Editing an antibody Fv against Sporulation inhibitor A

The target was Sporulation inhibitor A from Bacillales: MNYQFHPSPRPSSLELLTDEQLLNIFELAVQAKASPDFIQIIENVLEGRNIPFLKEQLEELSKEVEE

The starting Fv had a heavy chain (HC) and a light chain (LC), each numbered sequentially: VH: QVQLVQSGAEVKKPGASVKVSCKASGYTFLLSEMNWVRQAPGQGLEWMGWILQGVGATDYAQKVQGRVTMTADTSTSTAYMDLRSLRSDDTAVYYCARQHIDYEYHAMDVWGQGTTVTVSS VL: DIVMTQTPLSLSVTPGQPASISCKSSQSLLYSNGYTYLYWYLQKPGQPPQLLIYEVSNRFSGVPDRFSGSGSGTDFTLKISRVEAEDVGIYYCMQSLRSPRTFGQGTKVEIK

The predicted pose of the binder on its target:
């Protein structure tokens, strides 16, 4: 199977999370340098929520990563 | 490599509690689910629940809802399953099994060695 | 809960002969992302379960190519093209689409 649209953990993982928990897992994934595909999956789930100023929040959480 | 090492066998009386530990190594503990699966003597596998260690989110099977608590200590990379109000039909081997949420196969791919819990009068 | 039903519950196989195990789910395991959340595990005597097949047909790392999975929707099959002595144990199908995750009853494979 060469194409998987999104290699996402479904449906028992990310969809059960609150908005706050999902933002926390985003920050943890960035800090752990998880794959860009996985970070994108988290962002896609977050974009399906009604989070005020989501893009600004994600940018802020990403700035906390050191090289 | 990736390894899950569980605590040793337990013998308990009905009404007591048991807390089984599962120490993880060789992978990113915070980006995974820890599942707990039990197997009564001579019987099949029964999923009990999971914890997403990084955020503490849990989901429990209805059969054990109200009697089980799954926790994680991120500083020691250790997951715990606490089962209360034990009954004789809780006698089983208890396994921890991880699923790394960043991997495509979305499966319990690494299992601990099992912890035998015997509940007897 | 999604009920997973395996048949047969026991197989006695001459070494080198094929084996086939059926697994039927009470609901489709296909999700809107295109994934079918059906898995196969083997529990060898005295050991914890080990992953054989993920998402219907993909062999997990280190699994010999004599193991193959197939099926869709609610009907799935695990085949062993030539059973070897090391294949003895109990085979479980498992779904991971809906909570609780559920296993089939298991199929015990023995060598005769």
């Amino acid at each position: 199977m060469n194409y998987q649209f999104h290699p996402s953990p479904r449906p028992s993982s990310l969809e059960l999370l609150t908005d706050e928990q999902l933002l926390n897992i985003f920050e943890l994934a960035v800090q752990a340098k998880a794959s860009p595909d996985f970070i994108q999956i988290i962002e896609n789930v977050l974009e399906g929520r009604n989070i005020p100023f989501l893009k600004e929040q994600l940018e802020e959480l990403s700035k906390e990563v050191e090289e | 490599q990736v390894q899950l090492v569980q605590s040793g066998a337990e013998v308990k009386k009905p009404g007591a509690s048991v807390k089984v530990s599962c120490k993880a190594s060789g992978y990113t503990f915070l980006l995974s689910e820890m599942n707990w699966v039990r197997q009564a003597p001579g019987q099949g596998l029964e999923w009990m629940g999971w914890i997403l260690q990084g955020v503490g989110a849990t989901d429990y099977a209805q059969k054990v809802q109200g009697r089980v608590t799954m926790t994680a200590d991120t500083s020691t990379s250790t997951a715990y399953m606490d089962l209360r109000s034990l009954r004789s039909d809780d006698t089983a081997v208890y396994y921890c099994a991880r699923q790394h949420i960043d991997y495509e196969y979305h499966a319990m791919d690494v299992w601990g060695q099992g912890t035998t819990v015997t509940v007897s009068s | 809960d999604i009920v997973m039903t395996q048949t047969p519950l026991s197989l006695s196989v001459t070494p080198g002969q094929p084996a086939s195990i059926s697994c039927k789910s009470s609901q489709s395991l296909l999700y809107s992302n295109g994934y079918t959340y059906l898995y196969w595990y083997l529990q060898k005597p005295g050991q914890p379960p080990q992953l054989l097949i993920y998402e219907v047909s993909n062999r997990f790392s280190g699994v010999p190519d004599r193991f193959s999975g197939s099926g869709s929707g609610t009907d799935f099959t695990l085949k062993i093209s030539r059973v070897e002595a090391e294949d003895v144990g109990i085979y479980y199908c498992m779904q991971s689409l809906r909570s609780p995750r559920t296993f089939g009853q298991g199929t015990k494979v023995e060598i005769k």

All structures and changes in binding were predicted by computation, and none was checked by measurement.

The first variant carried HC I101L+H106Y in CDR-H3. The old residues had no assignable contacts, because the starting design could not be placed reliably on the target. Introduced into this binder, the pair was a predicted improvement for binding and became the running best. HC Leu101 lay against target Pro11 and Phe38, while HC Tyr106 met Pro9 and Pro11 and hydrogen-bonded to the Ser13 backbone. Leucine and tyrosine probably suited these nonpolar rings, although their contributions could not be separated.

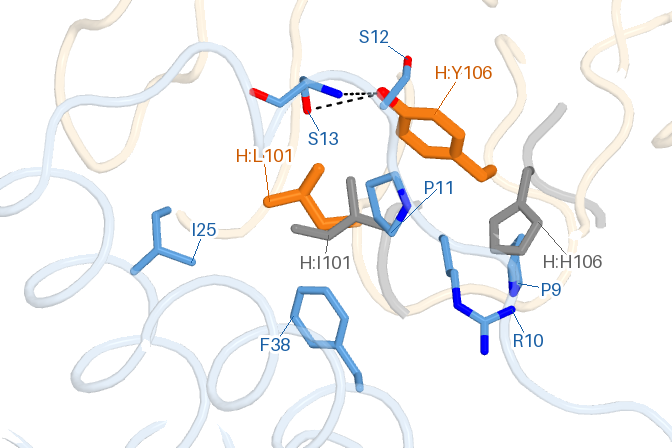
HC H106Y+I101L is shown with old side chains gray, new ones orange and target residues, including Pro9, Pro11, Ser13 and Phe38, blue. Only one of the repeated predictions is pictured each time, with dashes for its possible hydrogen bonds; the text counts only contacts that most of the models share.

HC T28L+G54A+D59P changed residues that respectively grazed target Ala32, grazed Leu28 and rested on Leu16. Predicted binding under these edits was greatly impaired, and they were dropped. No reliable complex emerged; proline or the loss of glycine may have strained CDR-H2.

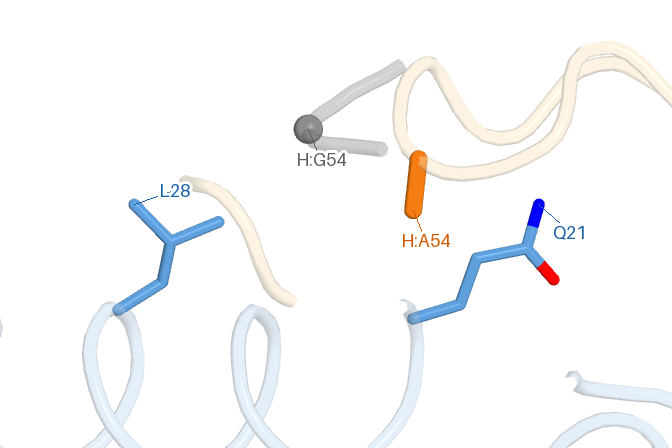
HC G54A is overlaid on the earlier pose, near target Gln21 and Leu28.

HC L52Y+Y106A replaced the leucine touching target Leu17 and Ile25 and the tyrosine beside Pro9 and Pro11. Applied to the running best, the pair strongly disfavored modelled binding and was discarded. The binding position became uncertain, plausibly because one site was crowded while the other lost its aromatic ring.

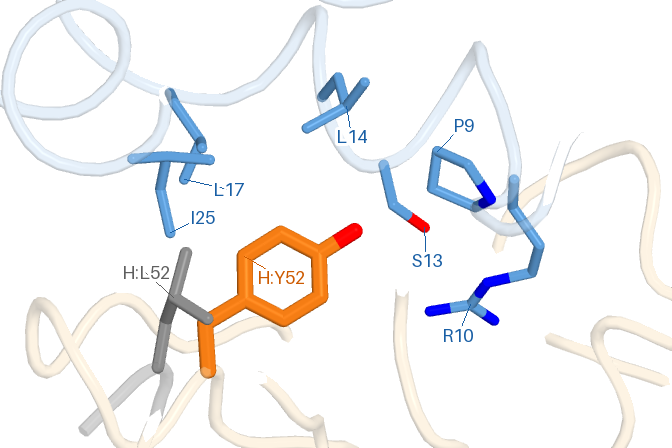
HC L52Y is shown near target Leu14, Leu17 and Ile25.

HC V55Y came with LC Y31M+Y35F. HC Val55 had nestled against target Gln21, Asn24 and Ile25, LC Tyr31 had hydrogen-bonded to Glu15, and LC Tyr35 had touched Pro9. The model suggested that the edits left affinity far lower than before, and none was kept. No dependable contacts could be read, but tyrosine may have been too bulky for the valine's place against the helix.

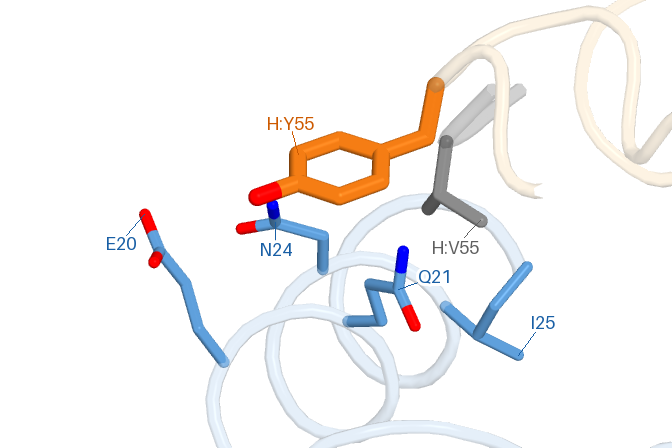
HC V55Y is overlaid on the earlier pose, beside target Gln21, Asn24 and Ile25.

HC Q53P and LC S96T changed a CDR-H2 glutamine with no persistent target contact and a CDR-L3 serine whose backbone hydrogen-bonded to target Ser12. Introduced together, they were a computed improvement for binding and were carried forward. LC Thr96 kept the backbone bond, HC Pro53 made no lasting contact, and HC Trp50 lost touch with target Leu16. The contacts did not explain the gain, though proline may have steadied its loop.

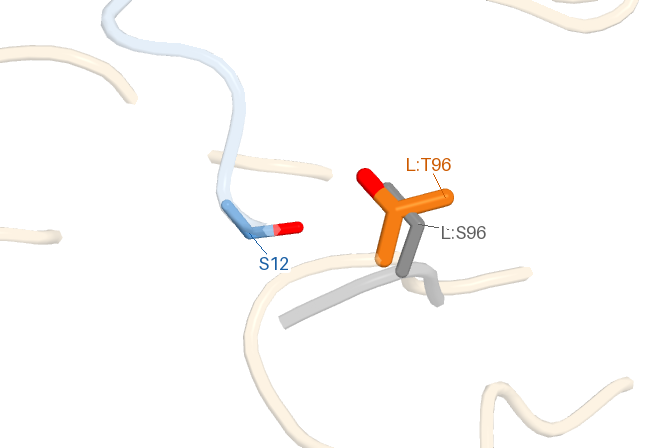
LC S96T is shown beside target Ser12.

HC Y103S+Y105H and LC Y31F replaced three tyrosines. HC Tyr103 had brushed target Pro9, HC Tyr105 had no regular partner, and LC Tyr31 by now only skimmed Glu15. Predicted binding under these edits was improved, making this variant the running best. HC Ser103 and His105 lightly touched target Pro9, LC Phe31 grazed Arg10, and HC Trp50 regained Leu16. These peripheral tyrosines appeared dispensable, but the source of the gain was unclear.

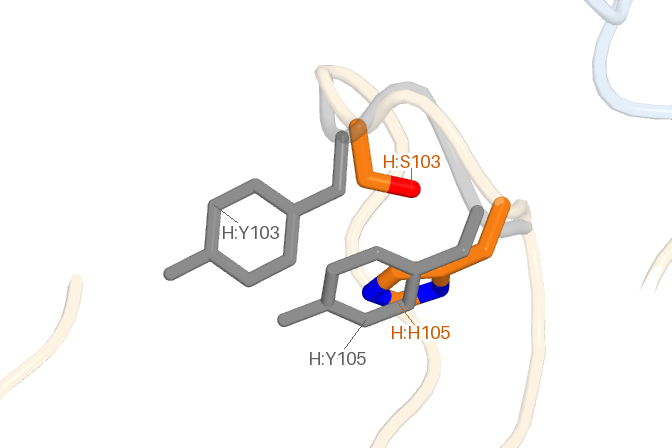
HC Y103S+Y105H is shown with no target residue close enough to draw.

HC D102S+Y106D altered two well-connected residues. HC Asp102 had lain against target Ala34 and Phe38 and hydrogen-bonded to the side chain and backbone of Ser35. HC Tyr106 had covered target Pro9, Pro11 and Ser12, bonding to the Ser12 side chain and the backbone of Ser12 and Ser13. Applied to the running best, the pair heavily disfavored predicted binding and was rejected. The binder shifted, HC Ser102 disengaged, and HC Asp106 and Glu33 formed salt bridges with target Arg10. Charge pairing apparently could not replace the lost packing and hydrogen bonds.

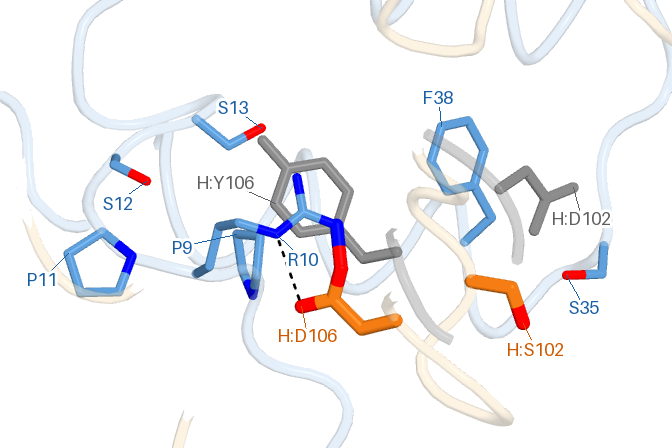
HC D102S+Y106D is shown with target Pro9 through Ser13, Ser35 and Phe38.

HC L31G+L101Q was combined with LC Y37R. HC Leu31 had contacted target Ile25, Leu28 and Ala29, HC Leu101 had bridged Pro11 and Phe38, and LC Tyr37 had hydrogen-bonded to the Arg10 backbone. The model put affinity far lower than before, and the variant was set aside. It could not be placed with confidence, perhaps because glycine and glutamine left hydrophobic patches poorly covered.

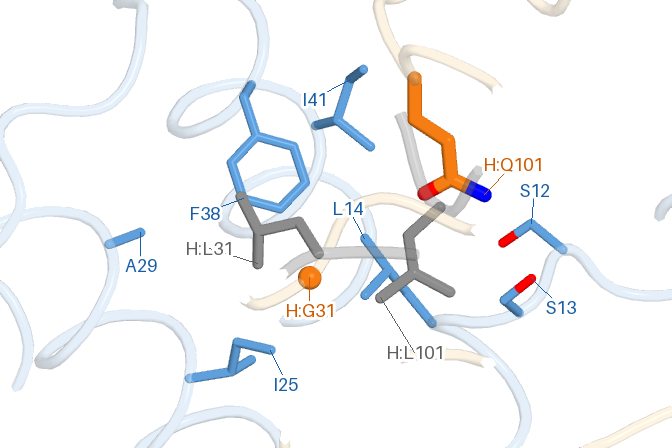
HC L31G+L101Q is shown near target Ile25, Ala29 and Phe38.

HC Y106M and LC L97G replaced the tyrosine bonded to target Ser12 and Ser13 and a leucine that only brushed Ser12. Introduced into this binder, they were a predicted setback for binding and were not retained. HC Met106 touched target Arg10 and Pro11, and LC Asn33 also reached Arg10. Methionine seemed to supply some packing, but without the tyrosine's hydrogen bonds or its contact with target Pro9.

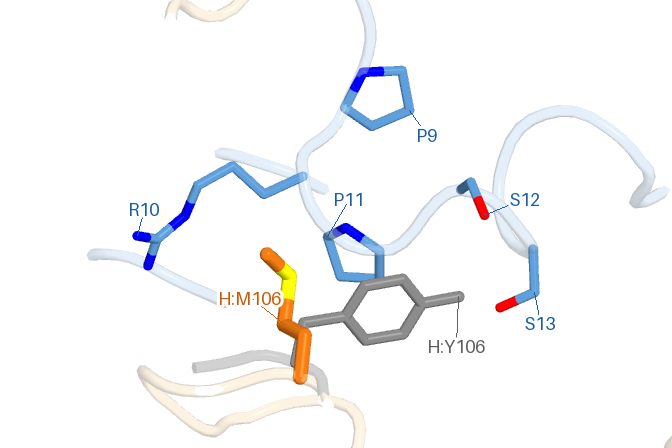
HC Y106M is shown beside target Pro9 through Ser13.

HC D102V and LC Y37D removed side chains that hydrogen-bonded to target Ser35 and the Arg10 backbone, respectively. Computed binding under the pair was severely impaired, so the running best stood. HC Val102 kept only target Phe38, LC Asp37 had no stable partner, and HC Tyr106 lost its bond to the Ser12 side chain. New contacts from LC Tyr35 to target Pro7 and Ser8 apparently did not offset the missing polar interactions.

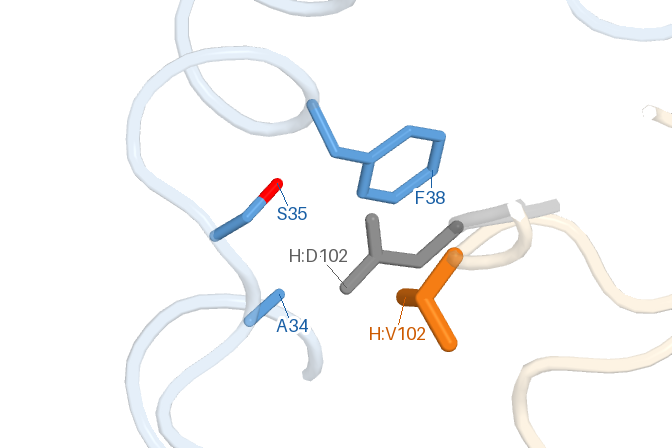
HC D102V is shown with target Ala34, Ser35 and Phe38.

HC D59M and LC Y37E changed the aspartate resting on target Leu16 and, again, the tyrosine bonded to the Arg10 backbone. Applied to the running best, they disfavored predicted binding and were dropped. LC Glu37 hydrogen-bonded to target Ser12 instead, HC Met59 only grazed Leu16, and HC Trp50 came away from Ser13 and Leu16. The new bonds may have been worth less than the contacts surrendered.

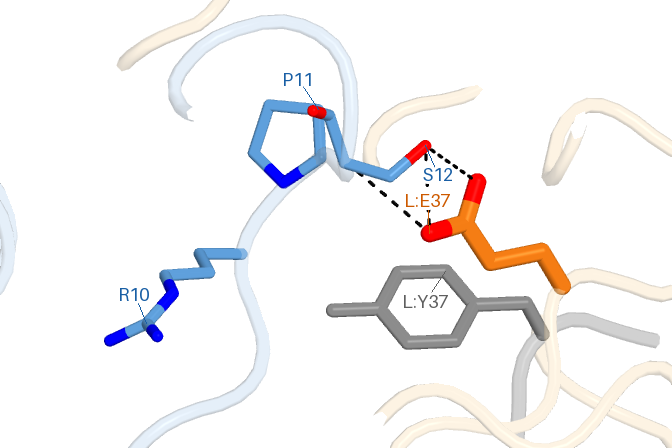
LC Y37E is shown with target Arg10, Pro11 and Ser12.

HC D102N+S103L replaced the aspartate engaging target Ala34, Ser35 and Phe38 and the serine skimming Pro9. The model suggested that this left affinity much lower, and neither edit was kept. HC Leu103 reached target Asp37 and Ile41, but HC Asn102 merely brushed Pro9. Since asparagine is close to aspartate in size, the carboxylate may have mattered, although the neighboring leucine could also have redirected the loop.

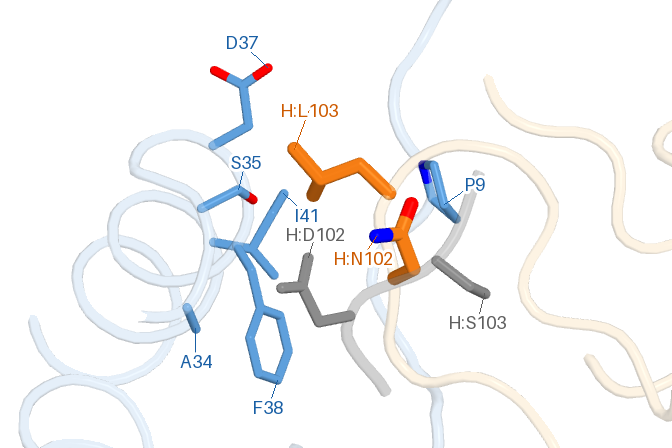
HC D102N+S103L is shown near target Pro9, Ser35, Asp37 and Ile41.

HC E33Q+V55T+D102Y changed the glutamate hydrogen-bonded to target Ser13, the valine against Gln21, Asn24 and Ile25, and the aspartate at Ser35. Introduced together, the edits were a large predicted setback for binding and were discarded. The model found no trustworthy arrangement. Altered hydrogen bonding, or a hydroxyl at a packing site, could have contributed.

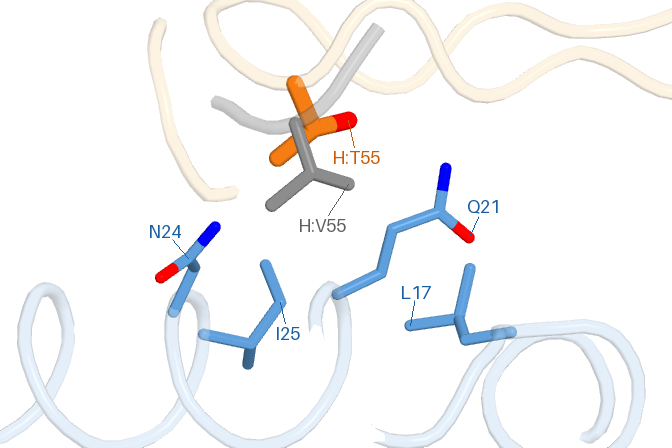
HC V55T is overlaid on the earlier pose, near target Leu17, Gln21, Asn24 and Ile25.

HC W50M+D102L exchanged the tryptophan spanning target Ser13 and Leu16 and the aspartate bonded to Ser35. Modelled binding under these edits was sharply impaired, leaving the running best unchanged. The binder moved, HC Met50 lost steady contact, and HC Leu102 touched target Ala34 and Phe38 without bonding to Ser35. Nonpolar contact alone may have been insufficient there, though losing the tryptophan was also a plausible cause.

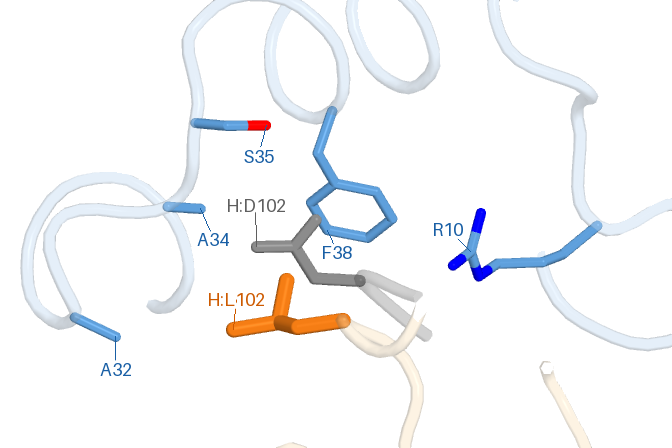
HC D102L is shown near target Ala34, Ser35 and Phe38.

LC N58D+R101N altered a CDR-L2 asparagine with no consistent target contact and a CDR-L3 arginine lightly touching target Ser12 and Ser13. Applied to the running best, the pair strongly disfavored computed binding and was rejected. Neither new residue engaged the target, while HC Tyr106 lost its hydrogen bonds to Ser12 and HC Glu33 its packing against Ser13. The arginine may therefore have helped to position its heavy-chain neighbors.

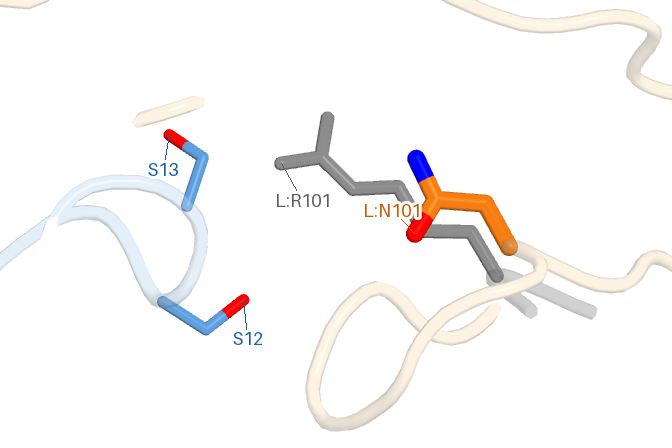
LC R101N is shown beside target Ser12 and Ser13.

HC L31M+D102I+Y106S replaced the leucine on target Ile25, Leu28 and Ala29, the aspartate at Ser35, and the tyrosine along the stretch from Pro9 to Ser13. The model suggested that the edits left affinity far below its previous level, and they were not adopted. No reliable complex remained, probably because several anchoring sites were disturbed at once.

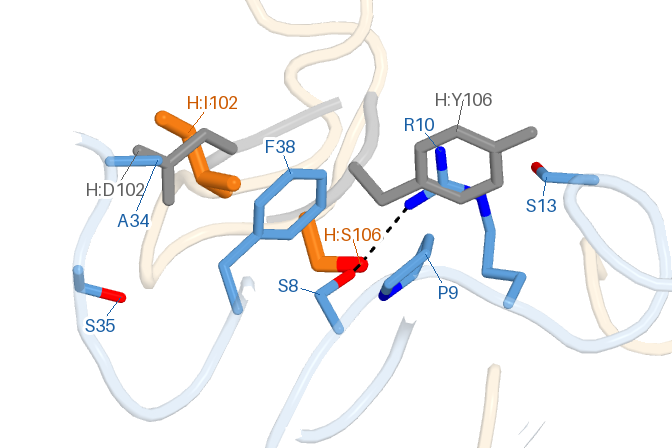
HC D102I+Y106S is shown near target Pro9, Ser13, Ser35 and Phe38.

The best design overall was the sixth variant, which carried HC Q53P+I101L+Y103S+Y105H+H106Y and LC Y31F+S96T. Its predicted binding was far better than that of the starting design, and its interface was modelled with moderate confidence.

Its sequence was: VH: QVQLVQSGAEVKKPGASVKVSCKASGYTFLLSEMNWVRQAPGQGLEWMGWILPGVGATDYAQKVQGRVTMTADTSTSTAYMDLRSLRSDDTAVYYCARQHLDSEHYAMDVWGQGTTVTVSS VL: DIVMTQTPLSLSVTPGQPASISCKSSQSLLFSNGYTYLYWYLQKPGQPPQLLIYEVSNRFSGVPDRFSGSGSGTDFTLKISRVEAEDVGIYYCMQTLRSPRTFGQGTKVEIK

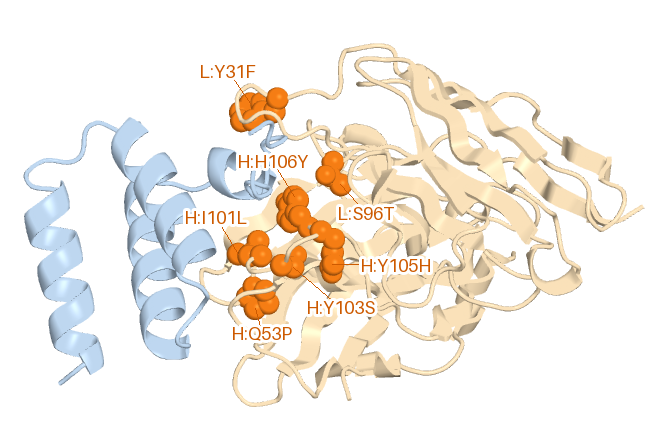
The final complex is shown with the target pale blue, the binder pale orange and side chains that differ from the start as orange spheres.

Because edits always came in groups, the preferences at single positions remained inferences. The predictions favored a CDR-H3 that combined packing with hydrogen bonding: a nonpolar HC Leu101 between target Pro11 and Phe38, a short carboxylate at HC Asp102 for target Ser35, and an aromatic ring with a hydroxyl at HC Tyr106 for target Pro9, Pro11, Ser12 and Ser13. They also favored aliphatic side chains at HC Leu30, Leu31, Leu52 and Val55 against the target surface from Leu17 to Ala29. HC Glu33, Trp50 and Asp59 covered target Ser13 and Leu16, while LC Tyr35, Tyr37 and Thr96 held target Pro9, Arg10 and Ser12, respectively.

Change was tolerated at the margins, at HC positions 53, 103 and 105 and LC position 31. The predictions went against variants that replaced HC Asp102, HC Tyr106 or LC Arg101, put a charge at LC position 37, or made the aliphatic contacts much bulkier, smaller or more polar. They favored keeping the close packing and the hydrogen bonds to the target's serines and backbone over trading them for salt bridges to its Arg10.